# Minibinder variants against a Clostridiaceae IrrE N-terminal-like domain-containing protein

Target sequence: MEYKDLLKMVEEENIELFENTRIGRLKGLNVDDTITLNTSIKTAQDKKGVLAEELGHYFTTFGDIRDKTRVENVQKEKRARAWGYEQLVGMMDLISAYENGIRNRFELAEYLDVTEDYISDALNHYKDKYGLYYQIDNYTVYFDPLVIFKKF

Starting binder sequence: EFRRELPDGSIIIATVFFDEDDEEDETEEEREARAEALYGIAEALLEVREADDGDRAAVRERAIRFLEQQARSAKGAIREAIERLIRNLRSQ

Backbone model:
Amino acid sequence: MEYKDLLKMVEEENIELFENTRIGRLKGLNVDDTITLNTSIKTAQDKKGVLAEELGHYFTTFGDIRDKTRVENVQKEKRARAWGYEQLVGMMDLISAYENGIRNRFELAEYLDVTEDYISDALNHYKDKYGLYYQIDNYTVYFDPLVIFKKF
Amino acid sequence: EFRRELPDGSIIIATVFFDEDDEEDETEEEREARAEALYGIAEALLEVREADDGDRAAVRERAIRFLEQQARSAKGAIREAIERLIRNLRSQ
């Protein structure tokens, strides 16, 4: 999923997006139907990851009531980040990269247009969610280390 | 890449997505050691994946022992990756 596809989601949801606002140390902020990305974000890849996380907050947080415990807030953050990981580093994205000749994490990061750290975080998310591996069709994807098996 | 024919006649190709920090001045011996370690990772994971339900614990323990030996010969990022895999297998 490319950055332009994320922007399309922003338009479809009637979200106001501010990309050139300084908001202190925060990289991004989502309040109601507004997303702000800090102008201090250095790279397009970081910006893409930050927008995906803020869209994750928008799509996965319902009934934003301030009576939440600290544990509930951690779970909301995890769901928001997971949404972004699964949009930008999906299982079919990993398989597509493999089929297009991508064979290491640097190339994978370039192919998906995210940082290597973002890929590592996404893989850790999958490991927590699925355990050691996930199987789809004739592929098995191991998450740490990243290993793709293709069965013929 | 790693290629293995299974007993039922099917073929598996495994690719380990690994960046190596020490690539430009790598000796032939270092390149071979890295390839051996990556092969060992793929082999261990294949064995664990193909284990029968009744044998899973025994196969996992055998894979862990194999990976522990591989880690002793490995250095840097590869050794860290093997050690993480061992921890992941133990938490199963």
């Amino acid at each position: 999923m490319e950055y332009k596809d994320l922007l399309k989601m922003v338009e479809e949801e009637n979200i106001e997006l501010f990309e050139n606002t300084r908001i202190g140390r925060l990289k991004g902020l989502n309040v109601d139907d507004t997303i702000t990305l800090n102008t201090s974000i250095k790279t397009a890849q970081d910006k893409k990851g930050v927008l995906a996380e803020e869209l994750g907050h928008y799509f996965t947080t319902f009934g934003d009531i301030r009576d939440k415990t600290r544990v509930e807030n951690v779970q909301k953050e995890k769901r928001a980040r997971a949404w972004g990981y699964e949009q930008l580093v999906g299982m079919m994205d990993l398989i597509s990269a493999y089929e297009n000749g991508i064979r290491n994490r640097f190339e994978l990061a370039e192919y998906l247009d995210v940082t290597e750290d973002y890929i590592s975080d996404a893989l850790n998310h999958y490991k927590d969610k699925y355990g050691l591996y996930y199987q789809i069709d004739n592929y098995t994807v191991y998450f740490d280390p990243l290993v793709i098996f293709k069965k013929f | 890449e790693f290629r293995r024919e299974l007993p039922d006649g099917s073929i598996i190709i495994a690719t380990v997505f690994f960046d190596e920090d020490d690539e430009e001045d790598e000796t032939e011996e270092e390149r071979e050691a890295r390839a051996e370690a990556l092969y060992g990772i793929a082999e261990a994971l294949l064995e664990v994946r193909e284990a029968d339900d009744g044998d899973r614990a025994a196969v996992r323990e055998r894979a862990i022992r194999f990976l522990e030996q591989q880690a002793r010969s490995a250095k840097g990022a590869i050794r860290e990756a093997i050690e993480r895999l061992i921890r992941n297998l133990r938490s199963q």

All structures and binding effects described here are computed predictions, not experimental measurements.

## 1. Phe2Tyr

Phe2Tyr leaves predicted binding essentially unchanged. Neither ring makes steady target contact from the binder's first strand, so the added hydroxyl has no evident partner. The starting design remains the parent, the best design so far, on which each mutant is built.

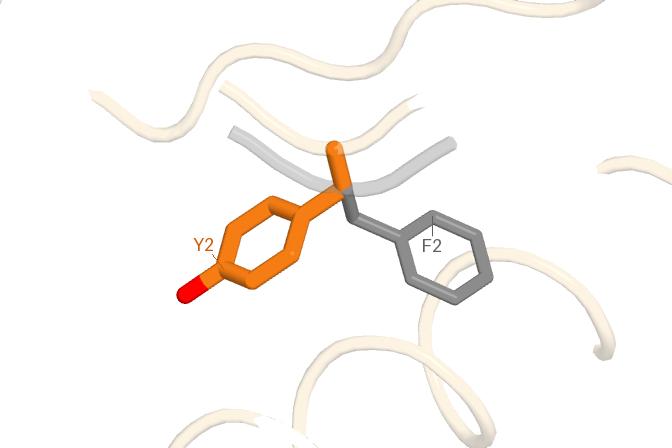
Phe2Tyr, with the old side chain gray and the new one orange; target residues, blue in these close-ups, are too distant to appear. The close-ups each come from a single predicted structure, whose polar contacts are dashed; only those that persist from model to model count as bonds in the text.

## 2. Ala14Gly and Arg49Leu

Ala14Gly with Arg49Leu gives a large predicted gain. In the binder's first helix, Arg49 hydrogen-bonds to target Thr140, whereas Leu49 packs against target Tyr133 and Phe149. In the second strand, Gly14 only grazes Phe149, which Ala14 packed against, and binder Ala42 now reaches that ring. A closer hydrophobic fit is plausible, although neither edit is tested alone. This mutant becomes the parent.

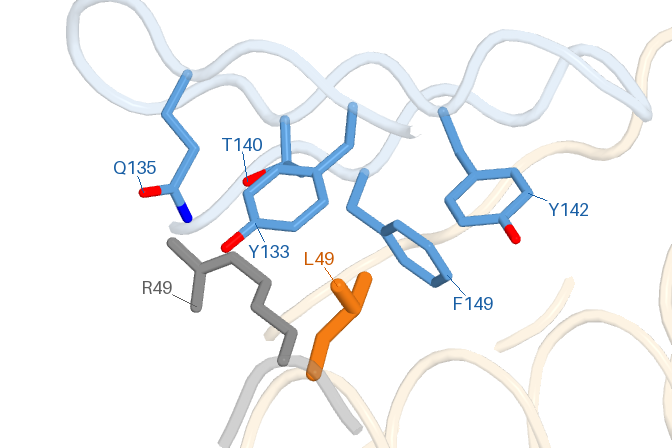
Arg49Leu with target Tyr133, Gln135, Thr140, Tyr142 and Phe149.

## 3. Leu85Ile and Gln92Leu

The mutant carrying Leu85Ile and Gln92Leu ranks level with the parent. In the third helix, Ile85 keeps leucine's contact with target Pro145 but loses Tyr142. The terminal Leu92 lies against target Leu132, as glutamine did. Both edits appear tolerated, but neither is kept.

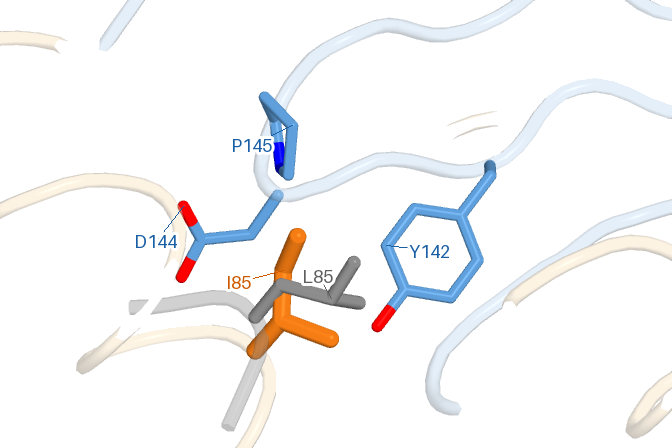
Leu85Ile with target Tyr142, Asp144 and Pro145.

## 4. Leu85Arg

Leu85Arg causes a large predicted loss and is discarded. Arginine retains target Pro145 and forms a salt bridge with Asp144, but gives up Tyr142. Elsewhere, binder Asp19 loses its hydrogen bonds to the backbone of target Arg105 and Phe106. The long, charged side chain may unsettle the binder's seating, outweighing the new ion pair.

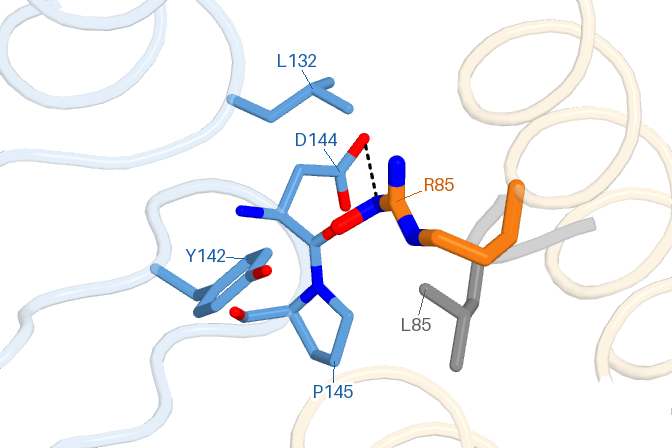
Leu85Arg with target Leu132, Tyr142, Asp144 and Pro145.

## 5. Leu6Phe and Leu85Tyr

With Leu6Phe and Leu85Tyr, the binder ranks far lower. In the first strand, Phe6 loses leucine's marginal contact with target Lys151. Tyr85 exchanges target Tyr142 for Asp144, as arginine did, and binder Asp19 loses its bond to target Phe106. Excess bulk at position 85 is a possible cause, though Phe6 may contribute. The parent stands.

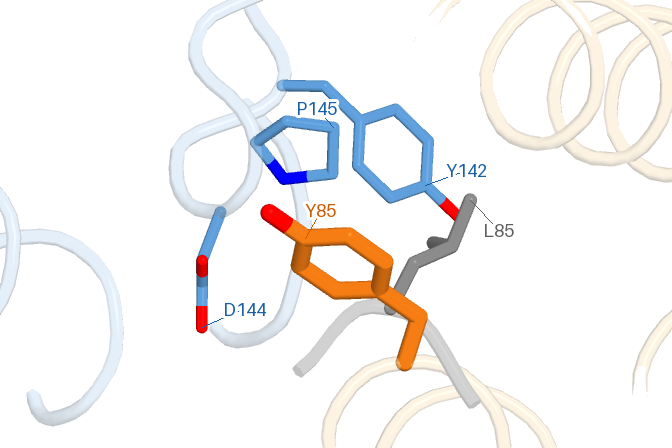
Leu85Tyr with target Tyr142, Asp144 and Pro145.

## 6. Phe17Glu

Phe17Glu makes a much poorer predicted binder and is dropped. From the loop after the second strand, Phe17 packs against target Tyr98, Ile102, Arg103, Asn104, Leu146 and Ile148. Glutamate keeps only Leu146, without the backbone hydrogen bond. The binder shifts, and its Ile11 pairs with target Lys150 instead of Phe152. The ring probably anchors the binder in a largely hydrophobic site ill suited to a carboxylate.

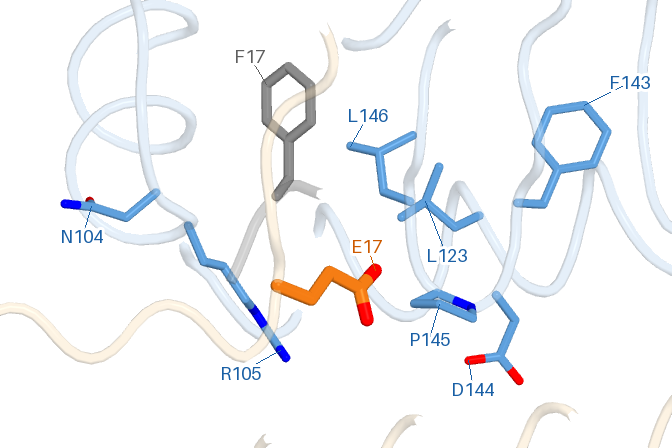
Phe17Glu with target Asn104, Arg105, Leu123, Phe143, Asp144, Pro145 and Leu146.

## 7. Ser10Gln

Ser10Gln has no appreciable predicted effect. Both polar residues rest against target Lys151 from the second strand, and the longer one finds no additional partner. Serine is retained.

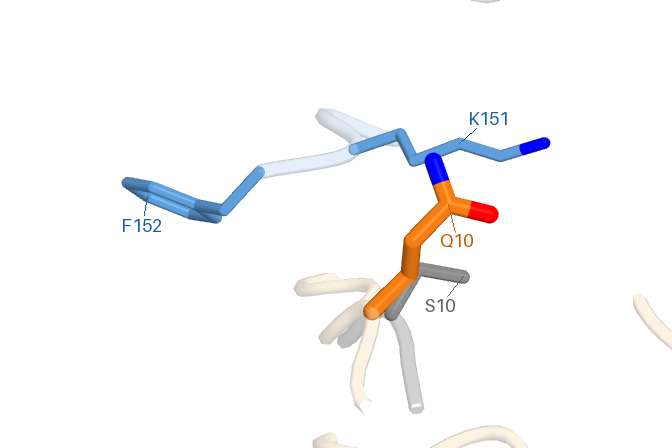
Ser10Gln with target Lys151 and Phe152.

## 8. Thr15Arg

Thr15Arg ranks higher than the parent. This second-strand position keeps its packing on target Tyr98 and its backbone pairing with Ile148. Arginine gives up threonine's contact with target Arg103 but hydrogen-bonds to the backbone of Tyr98 and Ile102. Its reach and its guanidinium donors, well suited to carbonyl oxygens, probably explain the gain. Binder Ile13 also bonds to target Tyr98, while Leu49 leaves target Phe149. The edit is carried forward.

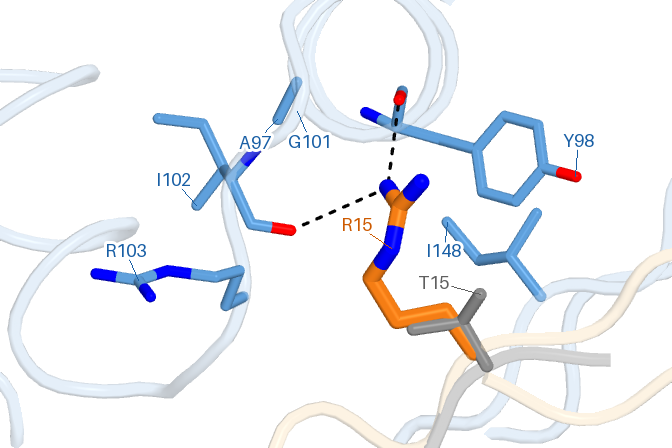
Thr15Arg with target Ala97, Tyr98, Gly101, Ile102, Arg103 and Ile148.

## 9. Ile13Arg and Ala42Gln

Together, Ile13Arg and Ala42Gln rank neither better nor worse. Arg13 loses the hydrogen bond to target Tyr98 but preserves backbone pairing with Lys150 and packing on Phe152. In the first helix, Gln42 meets target Phe149 as alanine did. Strand pairing relies on main-chain atoms, which may explain the tolerance at position 13. The parent is unchanged.

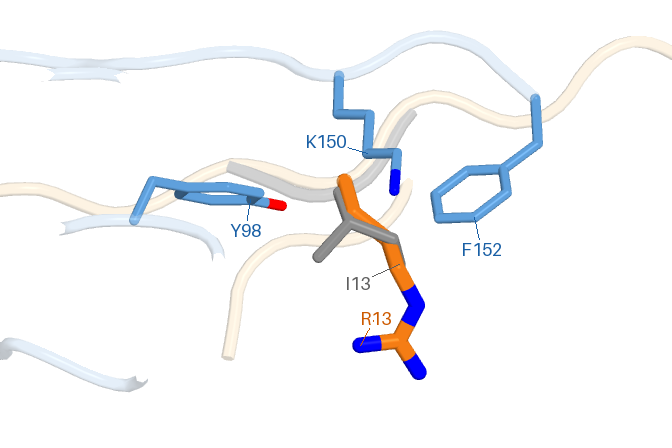
Ile13Arg with target Tyr98, Lys150 and Phe152.

## 10. Gln92Leu

On its own, Gln92Leu is neutral in the prediction. Either side chain packs against target Leu132, so extra hydrophobicity at the binder's terminus seems to offer little. Glutamine stays.

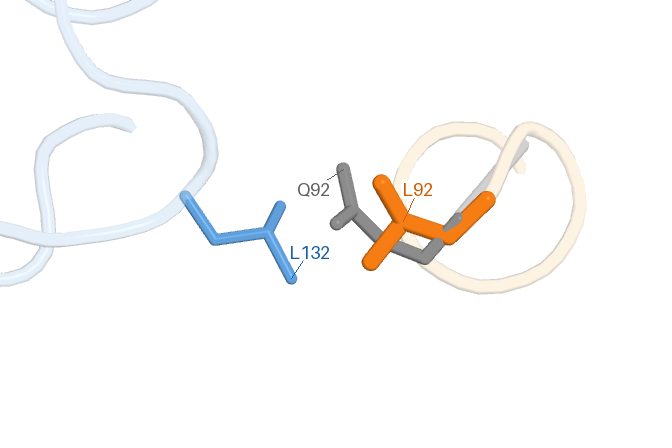
Gln92Leu with target Leu132.

## 11. Leu45Ile and Leu85Trp

A large predicted loss follows Leu45Ile with Leu85Trp. In the first helix, Ile45 keeps packing on target Tyr142, Val147 and Phe149 and adds Pro145, but loses leucine's backbone hydrogen bond to Tyr142. Trp85 retains Pro145 and now packs against and hydrogen-bonds to Tyr142, while binder Leu49 leaves target Thr140. These contacts do not readily explain the loss; crowding by tryptophan or a β-branched residue in the helix could contribute. Neither edit is kept.

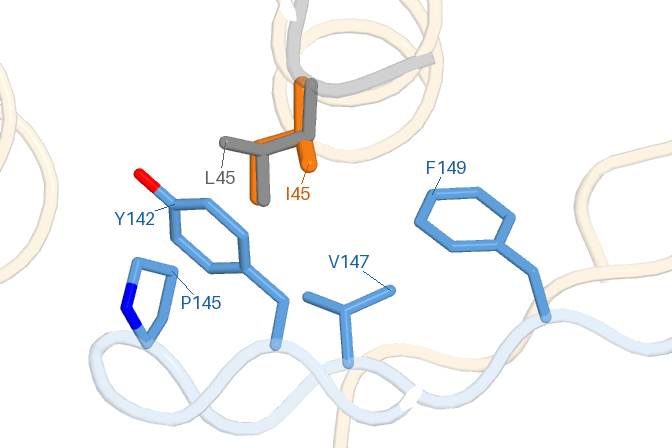
Leu45Ile with target Tyr142, Pro145, Val147 and Phe149.

## 12. Arg15Glu and Ile41Phe

Arg15Glu combined with Ile41Phe ranks far worse. Glu15 packs on target Tyr98 and Arg103, but a carboxylate cannot replace arginine's hydrogen bonds to the target backbone. In the first helix, Phe41 packs on target Pro145, which isoleucine only brushed. Binder Asp19 also loses its bonds to target Arg105 and Phe106. The missing bonds plausibly matter, but the edits' effects cannot be separated, and both are discarded.

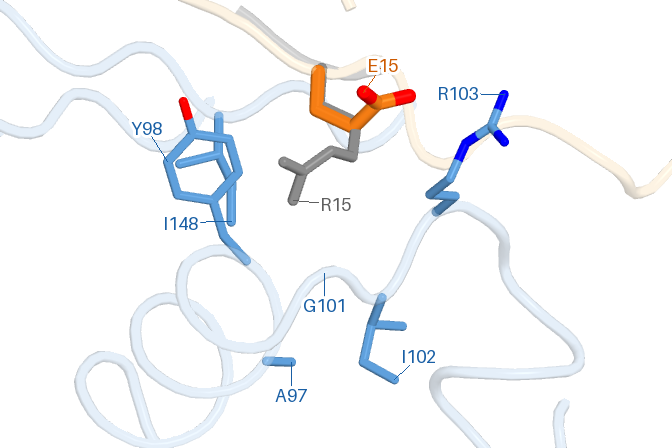
Arg15Glu with target Ala97, Tyr98, Gly101, Ile102, Arg103 and Ile148.

## 13. Gly14Lys and Phe18Leu

Gly14Lys and Phe18Leu yield a much poorer predicted binder. Lys14 places a long, charged side chain against target Phe149, which glycine hardly reached. In the loop, Leu18 pairs backbones with target Arg105, where phenylalanine made only glancing contact, and binder Asp19 loses its bonds to target Arg105 and Phe106. Either crowding at Phe149 or the altered loop could be responsible. The parent is retained.

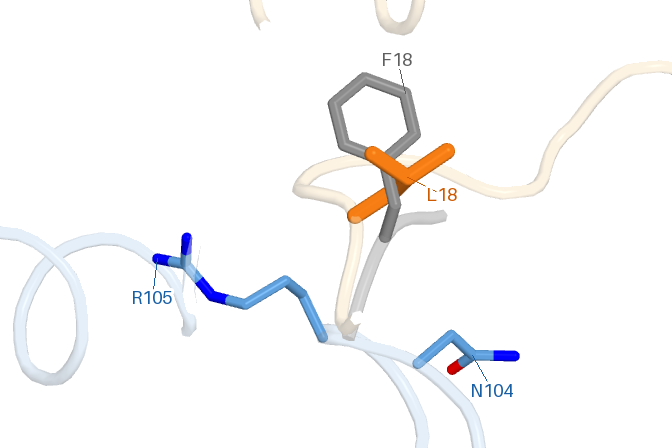
Phe18Leu with target Asn104 and Arg105.

## 14. Ala42Gln

Tested alone, Ala42Gln ranks about the same as the parent. Glutamine keeps alanine's contact with target Phe149 and extends to Val147, while binder Asn88 loses target Leu132. The position seems to have room for a longer side chain without benefiting from it, and alanine remains.

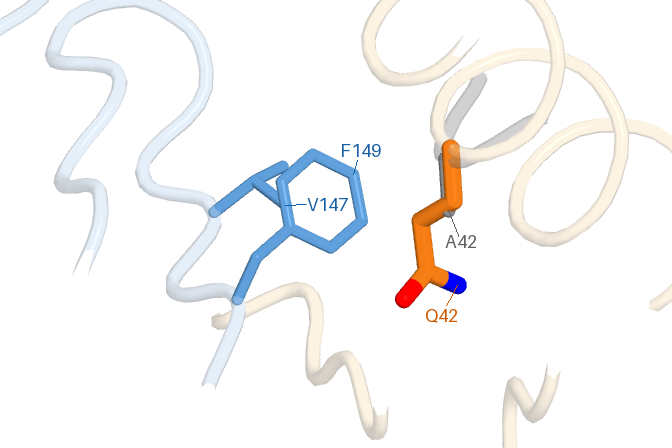
Ala42Gln with target Val147 and Phe149.

## 15. Val48Leu and Asn88Met

Val48Leu with Asn88Met brings no clear predicted gain or loss. In the first helix, either residue at position 48 only skims target Tyr142. In the third, Met88 keeps target Leu132 and trades asparagine's hydrogen bond to Asp144 for packing on Lys127 and Gly131. These changes may offset each other, and the mutant is not adopted.

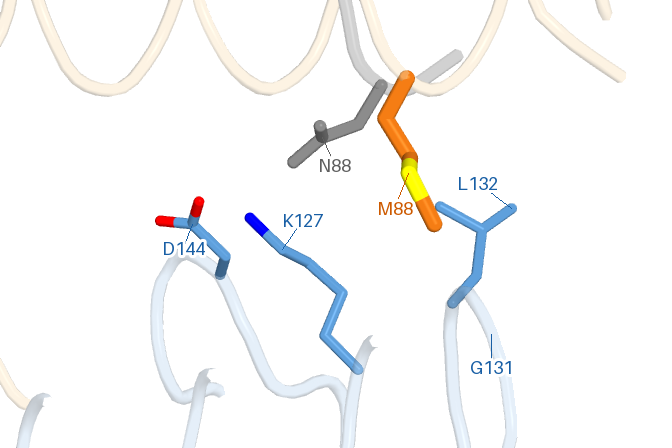
Asn88Met with target Lys127, Gly131, Leu132 and Asp144.

## 16. Ile11Leu and Phe17His

The mutant with Ile11Leu and Phe17His ranks lower. In the second strand, Leu11 keeps backbone pairing with target Phe152 and adds packing against it. His17 retains target Ile102 and Leu146 and hydrogen-bonds to the Ile102 backbone, but loses Tyr98, Asn104 and Ile148. Binder Arg15 and Asp19 lose their bonds to target Ile102 and Phe106, respectively. The smaller, more polar ring is the likelier cause, consistent with Phe17Glu, though it is not isolated. Neither edit is kept.

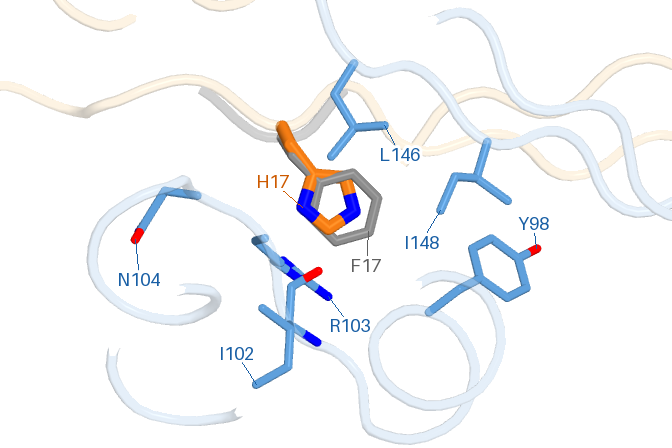
Phe17His with target Tyr98, Ile102, Arg103, Asn104, Leu146 and Ile148.

## Final design and target preferences

The best design is mutant 8, which carries Ala14Gly, Arg49Leu and Thr15Arg. It ranks far higher than the starting binder, and its interface is predicted with confidence.

Final binder sequence: EFRRELPDGSIIIGRVFFDEDDEEDETEEEREARAEALYGIAEALLEVLEADDGDRAAVRERAIRFLEQQARSAKGAIREAIERLIRNLRSQ

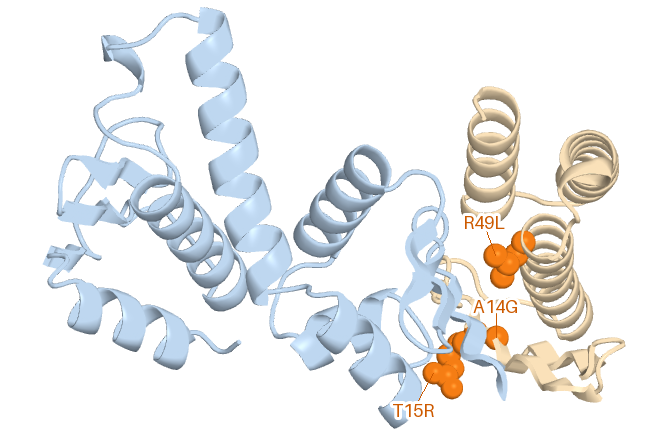
The final complex, with the target pale blue, the binder pale orange and side chains that differ from the start as orange spheres.

The predictions favor a binder strand that pairs through positions 11, 13 and 15 with target Phe152, Lys150 and Ile148. Binder position 15 does best with a long hydrogen-bond donor, arginine, reaching the backbone of target Tyr98 and Ile102. Position 17 favors a hydrophobic ring, phenylalanine, among target Tyr98, Ile102, Leu146 and Ile148. Binder Asp19 is never edited, but its bonds to the backbone of target Arg105 and Phe106 look worth preserving, since several poorer mutants lose one or both.

Binder Leu45, Leu46 and Leu49 provide aliphatic cover for the target surface formed by Tyr133, Tyr142, Val147 and Phe149, with Leu49 favored in combination with Gly14. Position 85, against target Pro145, suits leucine or isoleucine. The tested edits at binder positions 2, 10, 13, 42, 48, 88 and 92 make little predicted difference.

The predictions argue against glutamate at position 17 and arginine at 85, even with its salt bridge. On the weaker evidence of paired edits, they also disfavor aromatic residues at 85, lysine at 14, glutamate at 15 and histidine at 17.